# Reshaping a nanobody against a halobacterial helix-turn-helix protein

The target is a helix-turn-helix domain-containing protein from Halobacteria, or possibly one domain of it.

Target sequence: MSVEVDPAEVLGLLYDEYARSILMRTSSKPMSADQLADACDASISTVYRRVDELEELGLIHGEEQYDPNGDHYRTFEAVVDHVGIDIEDGDLSVTMSRSENRADRFTRAWENLREDE

Starting nanobody: QVQLVESGGGLVQPGGSLRLSCAASGITFRIKNAGWYRQAPGKQRELVARSYKSNFPLYADSVKGRFTISRDNDKSTVYLQMNSLKPEDTAVYYCNILVRPDGEERSTDSWGQGTQVTVSS

Structure prediction before any mutation:
């Protein structure tokens, strides 16, 4: 499944090194803003700004989580597998697609309260 | 503060349709993205559909092809059109809207109080 998107918004965001890093790191597993800040060597404010832009365009999805202390935090996971660029007949178009439906991965689950061992 | 009002739930027979609405009001915030979750008795809350600015929505596999999410930005309203309803669609449906309050670093989720959808013969 693919959809055509605003070329300037998507290409402009992918030009940004932090946005690309966040997208790459969240493509294999969900990550919190704190984890992304550490992994990308970026301030937490930089991460929040970039995830906000990525999420607005639907490149990643943020999901609310709860820790054992009842605190809320969000994790982010990339929901785009492919970004295509076509240049044809004086037009530039950008498409986004995913190879599988990712919404089912965002079922909210309580942390397992079972003790190890 | 953003206030969310959900409507459109009710009792319907299998194969029927319902249209859920979620109207947002409050101070001047733009809706970043929005979606619907549902929670059936004894089950965890799950994402049903999410709408983004890019018009590249997410759907749960169980509803894909039957449900359609849409937005009316002029009315600050998010809709969920539910067709071909099944008993397993019975749940409380919650609207979730992501907003970034002025002066804040983080976007935060705003939740509705839920609307009951019951599909039974």
């Amino acid at each position: 499944m693919s959809v055509e998107v605003d070329p300037a918004e998507v290409l402009g965001l992918l030009y940004d090194e932090y946005a690309r890093s966040i997208l790459m790191r969240t493509s294999s597993k969900p990550m919190s803003a704190d984890q992304l800040a550490d992994a990308c060597d970026a301030s937490i404010s930089t991460v929040y700004r970039r995830v906000d832009e990525l999420e607005e365009l639907g490149l990643i999805h943020g999901e609310e989580q709860y820790d054992p202390n009842g605190d809320h935090y969000r994790t982010f996971e990339a929901v785009v597998d492919h970004v295509g660029i076509d240049i044809e007949d004086g037009d530039l178009s950008v498409t986004m697609s995913r190879s599988e439906n990712r919404a089912d991965r965002f079922t909210r689950a309580w942390e397992n309260l079972r003790e190890d061992e | 503060q953003v206030q969310l009002v959900e409507s459109g739930g009710g009792l319907v027979q299998p194969g029927g349709s319902l249209r859920l609405s979620c109207a947002a009001s409050g101070i001047t915030f733009r809706i970043k993205n929005a979606g619907w979750y549902r929670q059936a008795p004894g089950k965890q809350r799950e994402l049903v559909a999410r709408s983004y600015k890019s018009n590249f929505p997410l759907y749960a596999d169980s509803v894909k092809g039957r449900f359609t999410i849409s937005r009316d930005n002029d009315k600050s309203t998010v809709y969920l059109q539910m067709n071909s309803l099944k008993p397993e669609d019975t749940a409380v449906y919650y609207c979730n809207i992501l907003v970034r309050p002025d002066g804040e670093e983080r976007s935060t989720d705003s939740w509705g109080q839920g609307t009951q959808v019951t599909v039974s013969s």

The site combines acidic helical residues, including target D52, E55 and E56, with strands bearing H61, E63, E64, R74 and R98. The nanobody meets it with its binding loops (CDR1, CDR2 and CDR3) and part of its framework. Numbering is sequential along each chain, with no antibody scheme applied.

All structures and binding outcomes here are computational estimates, and none has been measured. Each variant makes replacements in the nanobody and is compared with the working design, the best one so far.

## K32Y + N33Y

In CDR1, K32 forms a salt bridge with target D52, while N33 only grazes target E55. Replacing both with tyrosine is predicted to be severely damaging. No reliable binding arrangement emerges, so lost charge pairing and crowding by the rings are only possible explanations.

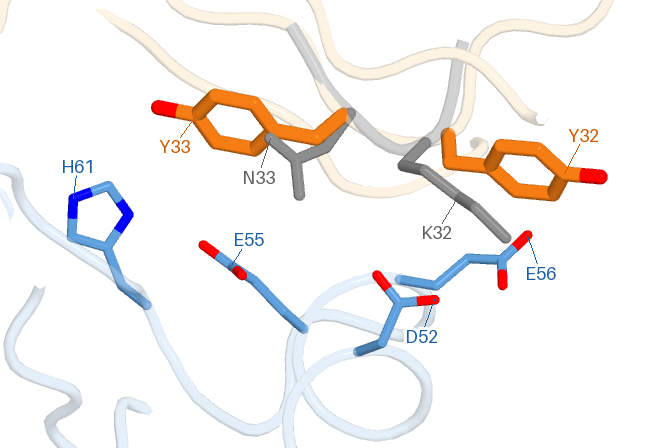
K32Y + N33Y overlaid on the earlier pose near target D52, E55, E56 and H61, with old side chains gray, new ones orange and target residues blue. Here and below, any dashes link polar atoms that lie close in one sampled model; the text follows the consensus of the predictions, so the two can differ.

## D109G

D109 in CDR3 makes a salt bridge with target R74 but also sits near the negative charge of target E64. Glycine is predicted to be advantageous and enters the working design. Its backbone hydrogen-bonds to target E64, and binder F56 gains packing against target M1 and S2. Relief from repulsion may outweigh the lost bridge in this setting.

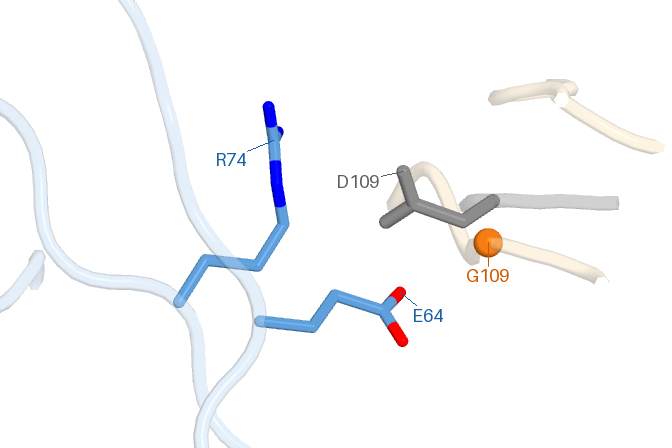
D109G beside target E64 and R74.

## N33S + T108W

N33 in CDR1 brushes target E55, and T108 in CDR3 has no consistent partner. The pair is predicted to be advantageous, and both replacements carry forward. S33 makes no lasting contact, whereas W108 lies against target H72, Y73 and R74. The backbone of binder S107 also gains a hydrogen bond to target R74. The broad indole ring plausibly adds useful packing, though neither replacement is tested alone.

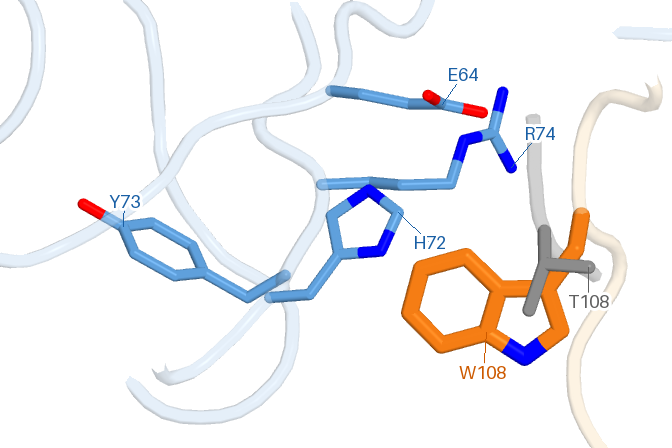
T108W with target E64, H72, Y73 and R74.

## R50I + L58I

Both CDR2 residues rest against target H61, and L58 also reaches target V79, R98 and F106. This variant is predicted to be highly damaging. It cannot be placed on the target with confidence, leaving no new contacts to explain the result.

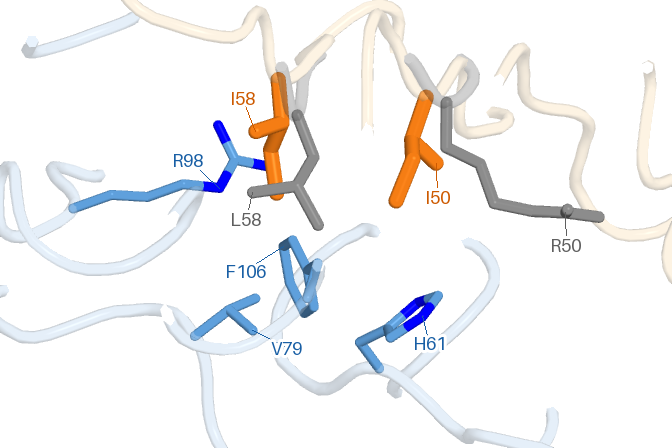
R50I + L58I near target H61, V79, R98 and F106.

## R50I + S107H

R50 contacts target H61, while S107 in CDR3 hydrogen-bonds to target D52 and, through its backbone, target R74. Together the replacements are predicted to be severely damaging, and the binding geometry is uncertain. Histidine might be too large for the serine's place, but R50I could account for the loss by itself.

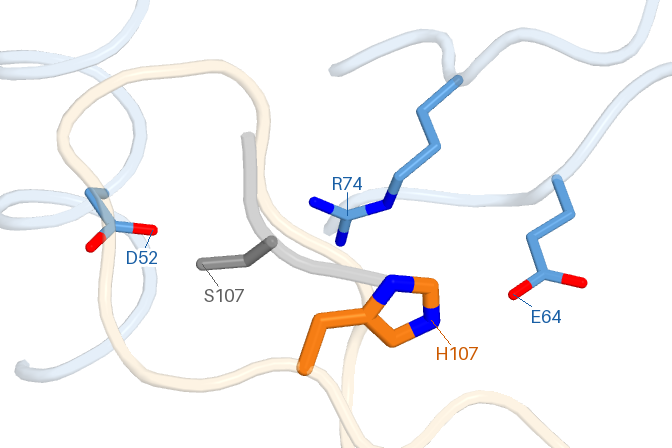
S107H overlaid on the earlier pose near target D52, E64 and R74.

## L98E + R106V

In CDR3, L98 lies against target E55 and R106 against target Y48. The combination is predicted to be damaging. E98 gains a salt bridge with target R74 but brings negative charge close to target E55. V106 loses the tyrosine contact, and binder K53 loses its bridge to target E9. Repulsion and reduced packing may both contribute.

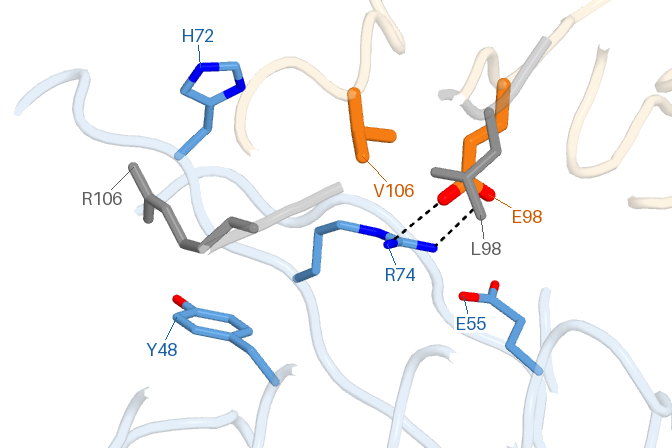
L98E + R106V among target Y48, E55, H72 and R74.

## P57F

The backbone of P57 in CDR2 hydrogen-bonds to target R98. Phenylalanine here is predicted to be strongly damaging. F57 finds no stable partner, binder F56 loses its packing with target R98, and framework Y37 lets go of target E63. Proline restricts backbone rotation, so it may hold the loop in a shape that suits the wider interface.

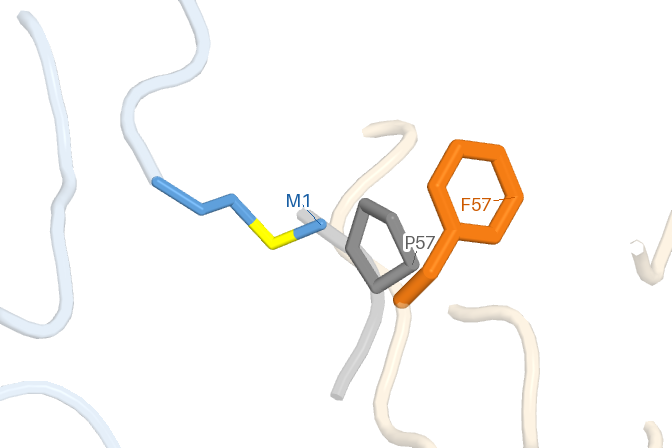
P57F near target M1.

## S54R + N96R

S54 in CDR2 nestles against target L57 and hydrogen-bonds to its backbone, while N96 in CDR3 skims target E64. Arginine at both positions is predicted to be severely damaging. No trustworthy complex results. Positive charge might seem suited to an acidic site, but arginine may not fit where serine approaches the backbone so closely, and N96R could also be responsible.

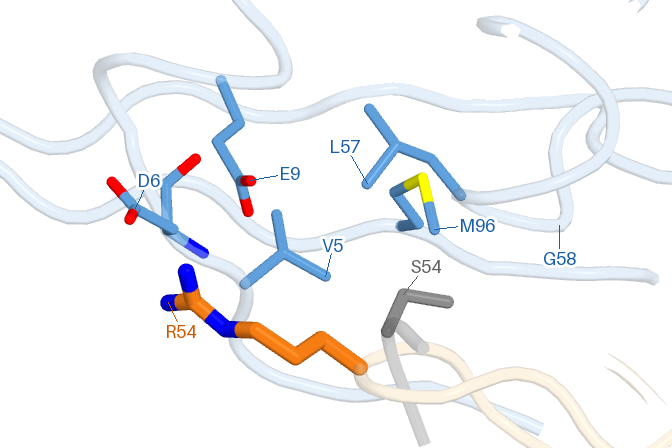
S54R overlaid on the earlier pose near target E9, L57, G58 and M96.

## N55R

N55 in CDR2 makes only glancing contact with target V3. Its replacement is predicted to be highly damaging. R55 hardly engages that valine either, while over in CDR3, S107 loses its bond to target R74 and W108 leaves target H72 and Y73. Local contacts do not explain the result, though the distant losses suggest a shift in how the nanobody sits.

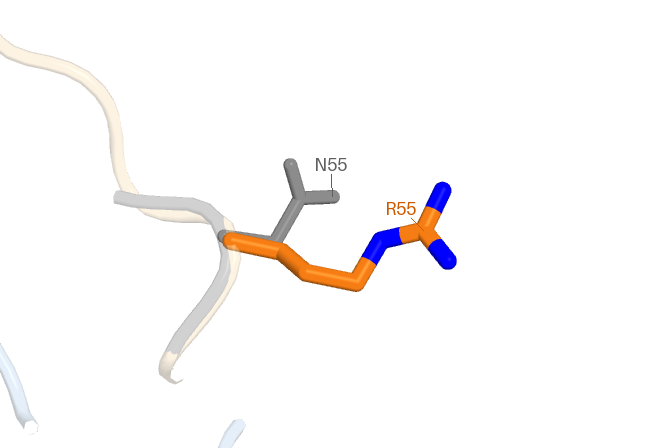
N55R, with no target residue close enough to be drawn.

## K32L + G109D

K32 now forms salt bridges with target D52 and E56, and the G109 backbone bonds to target E64. Introducing leucine while restoring the original aspartate is predicted to be advantageous, and this becomes the working design.

L32 packs against target D52 and E56, and binder S33 gains a hydrogen bond to target E55. D109 recovers its bridge to target R74, along with its closeness to the like-charged target E64. Leucine may suit the carbon portions of the acidic side chains and help CDR1 settle. The replacements are not separated here, so the earlier benefit of glycine may depend on its surroundings.

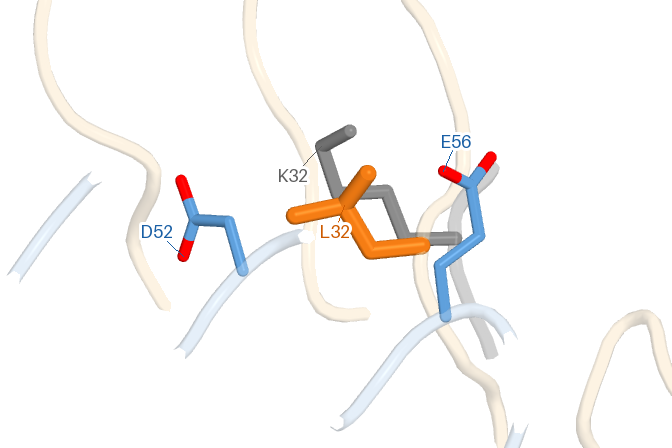
K32L beside target D52 and E56.

## N55G + P57F

In CDR2, N55 grazes target V3 and the P57 backbone bonds to target R98. This pair is predicted to be damaging. G55 hardly reaches the target, and F57 meets target M1 without keeping the backbone bond. Binder R50 also loses contact with target H61. Adding glycine while removing proline may leave the loop too flexible.

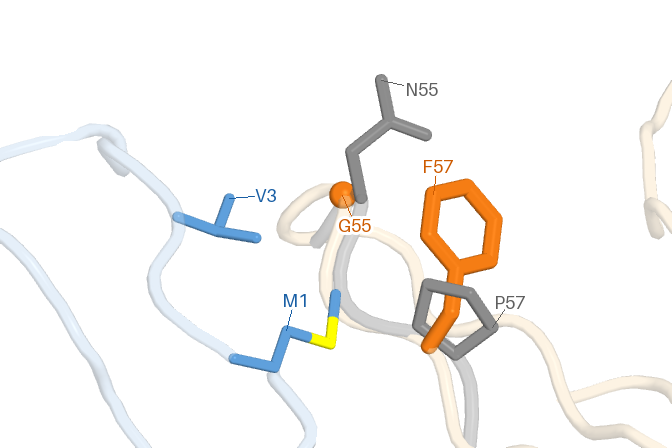
N55G + P57F near target M1 and V3.

## R50I

R50, which leans on target H61, is the only residue replaced in this variant. Isoleucine is predicted to be severely damaging, with no dependable placement on the target. R50I is therefore sufficient for a large loss in this design. A short, branched side chain probably cannot reproduce arginine's reach or its positive charge near an acidic surface.

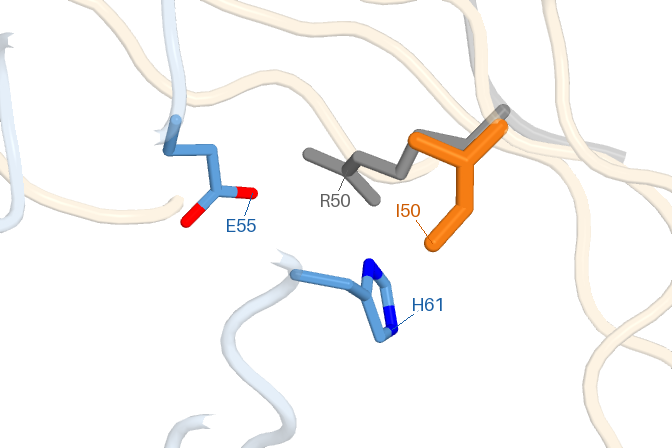
R50I overlaid on the earlier pose near target E55 and H61.

## Y59L

Y59 in CDR2 has no persistent contact with the target. Leucine is predicted to be tolerated, with essentially no change, so the working design keeps tyrosine. The L59 backbone hydrogen-bonds to target N101, and framework L47 meets target F106. These contacts bring no clear gain, suggesting that this position is peripheral.

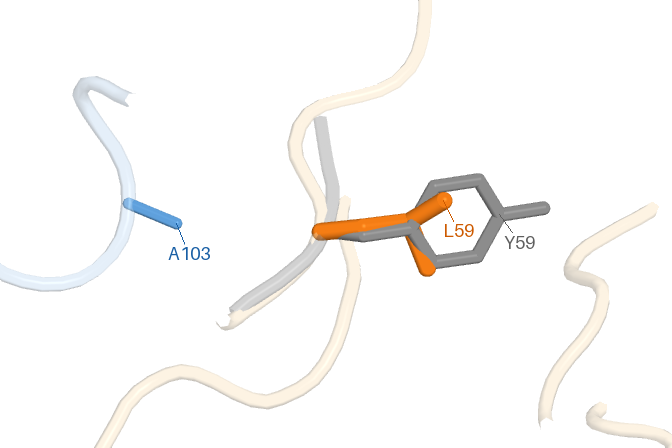
Y59L near target A103, with the earlier binder overlaid on the new pose.

## R50I + L58I

In the current working design, R50 contacts target H61 and L58 contacts target H61, V79 and R98. The double isoleucine variant is again predicted to be highly damaging and yields no convincing complex. Since R50I alone behaves similarly, this says little about L58I.

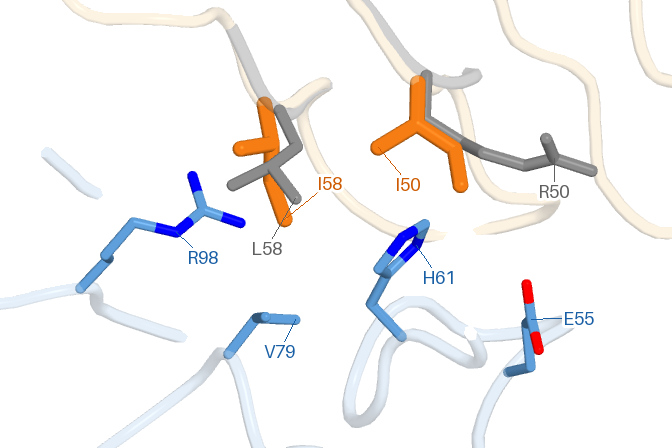
R50I + L58I overlaid on the earlier pose near target E55, H61, V79 and R98.

## P57F + L58I

P57 bonds through its backbone to target R98, and its neighbor L58 rests against target H61, V79 and R98. Replacing both is predicted to be damaging. F57 keeps the backbone bond and reaches target M1, I58 trades target R98 for A103, and binder F56 loses target S2. The bond alone is thus not enough, and altered loop shape or packing may explain the decline.

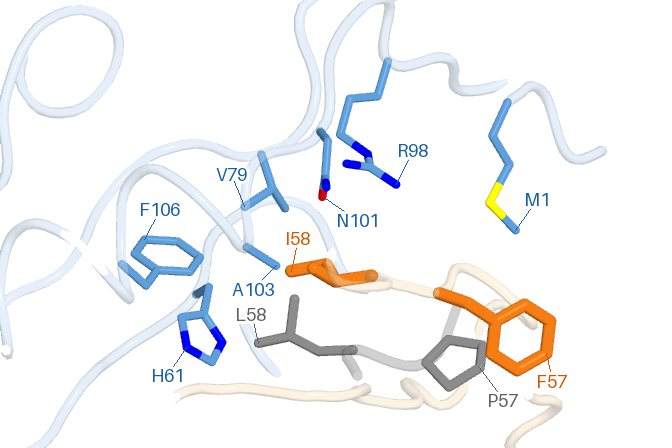
P57F + L58I among target M1, H61, V79, R98 and A103.

## T28S + P57F

T28 in CDR1 has no regular target partner, while P57 makes its backbone bond to target R98. The variant is predicted to be damaging. S28 remains unengaged and F57 contacts target M1, but binder F56 loses target S2 and binder L58 loses target R98. This again fits a structural role for proline.

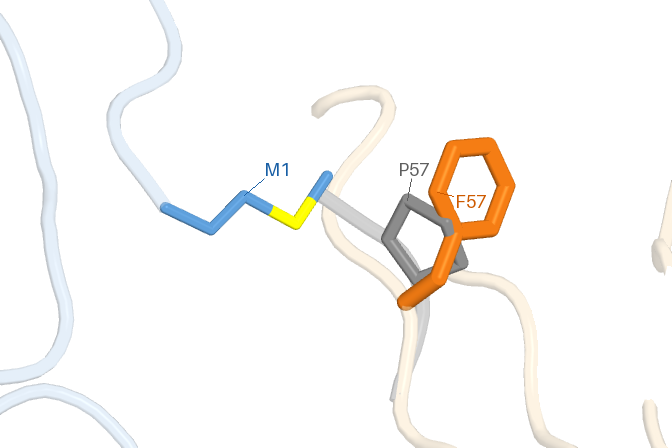
P57F beside target M1.

## The resulting design

The best design is K32L + N33S + T108W, with position 109 back at its original aspartate. It is predicted to be a large improvement on the start, although confidence in its modelled interface is only moderate.

Final sequence: QVQLVESGGGLVQPGGSLRLSCAASGITFRILSAGWYRQAPGKQRELVARSYKSNFPLYADSVKGRFTISRDNDKSTVYLQMNSLKPEDTAVYYCNILVRPDGEERSWDSWGQGTQVTVSS

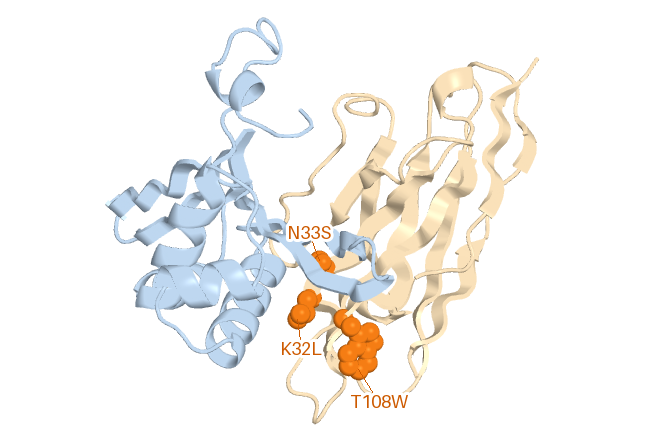
The whole final complex, with the target pale blue, the binder pale orange and side chains that differ from the start as orange spheres.

## What this target wants from a binder

The predictions favor an intact CDR2, with long, positive R50 against target H61 and rigid P57 beside target R98. Around them, binder Y52 bonds to target H61, K53 pairs with target E9, and small S54 reaches the backbone of target L57. Aromatic F56 and aliphatic L58 on the binder cover the patch around target V3, V79, V80 and R98. These supporting roles rest on modelled contacts rather than isolated replacements.

Along the acidic helix, the favored combination has nonpolar L32 and small, polar S33, with binder R30 and R100 supplying salt bridges to target E56 and D52, respectively. In CDR3, uncharged L98 lies between target E55 and R74, S107 bonds to target D52, and D109 pairs with target R74. Framework Y37 and W111 hydrogen-bond to target E63 and E64. Binder W108 arrives in an advantageous pair, but its packing is not a steady feature of the final interface.

The predictions argue against isoleucine at binder position 50, arginine at 55 and phenylalanine at 57. Paired replacements also caution against tyrosines at 32 and 33, arginines at 54 and 96, and an acid at 98 combined with a shorter side chain at 106.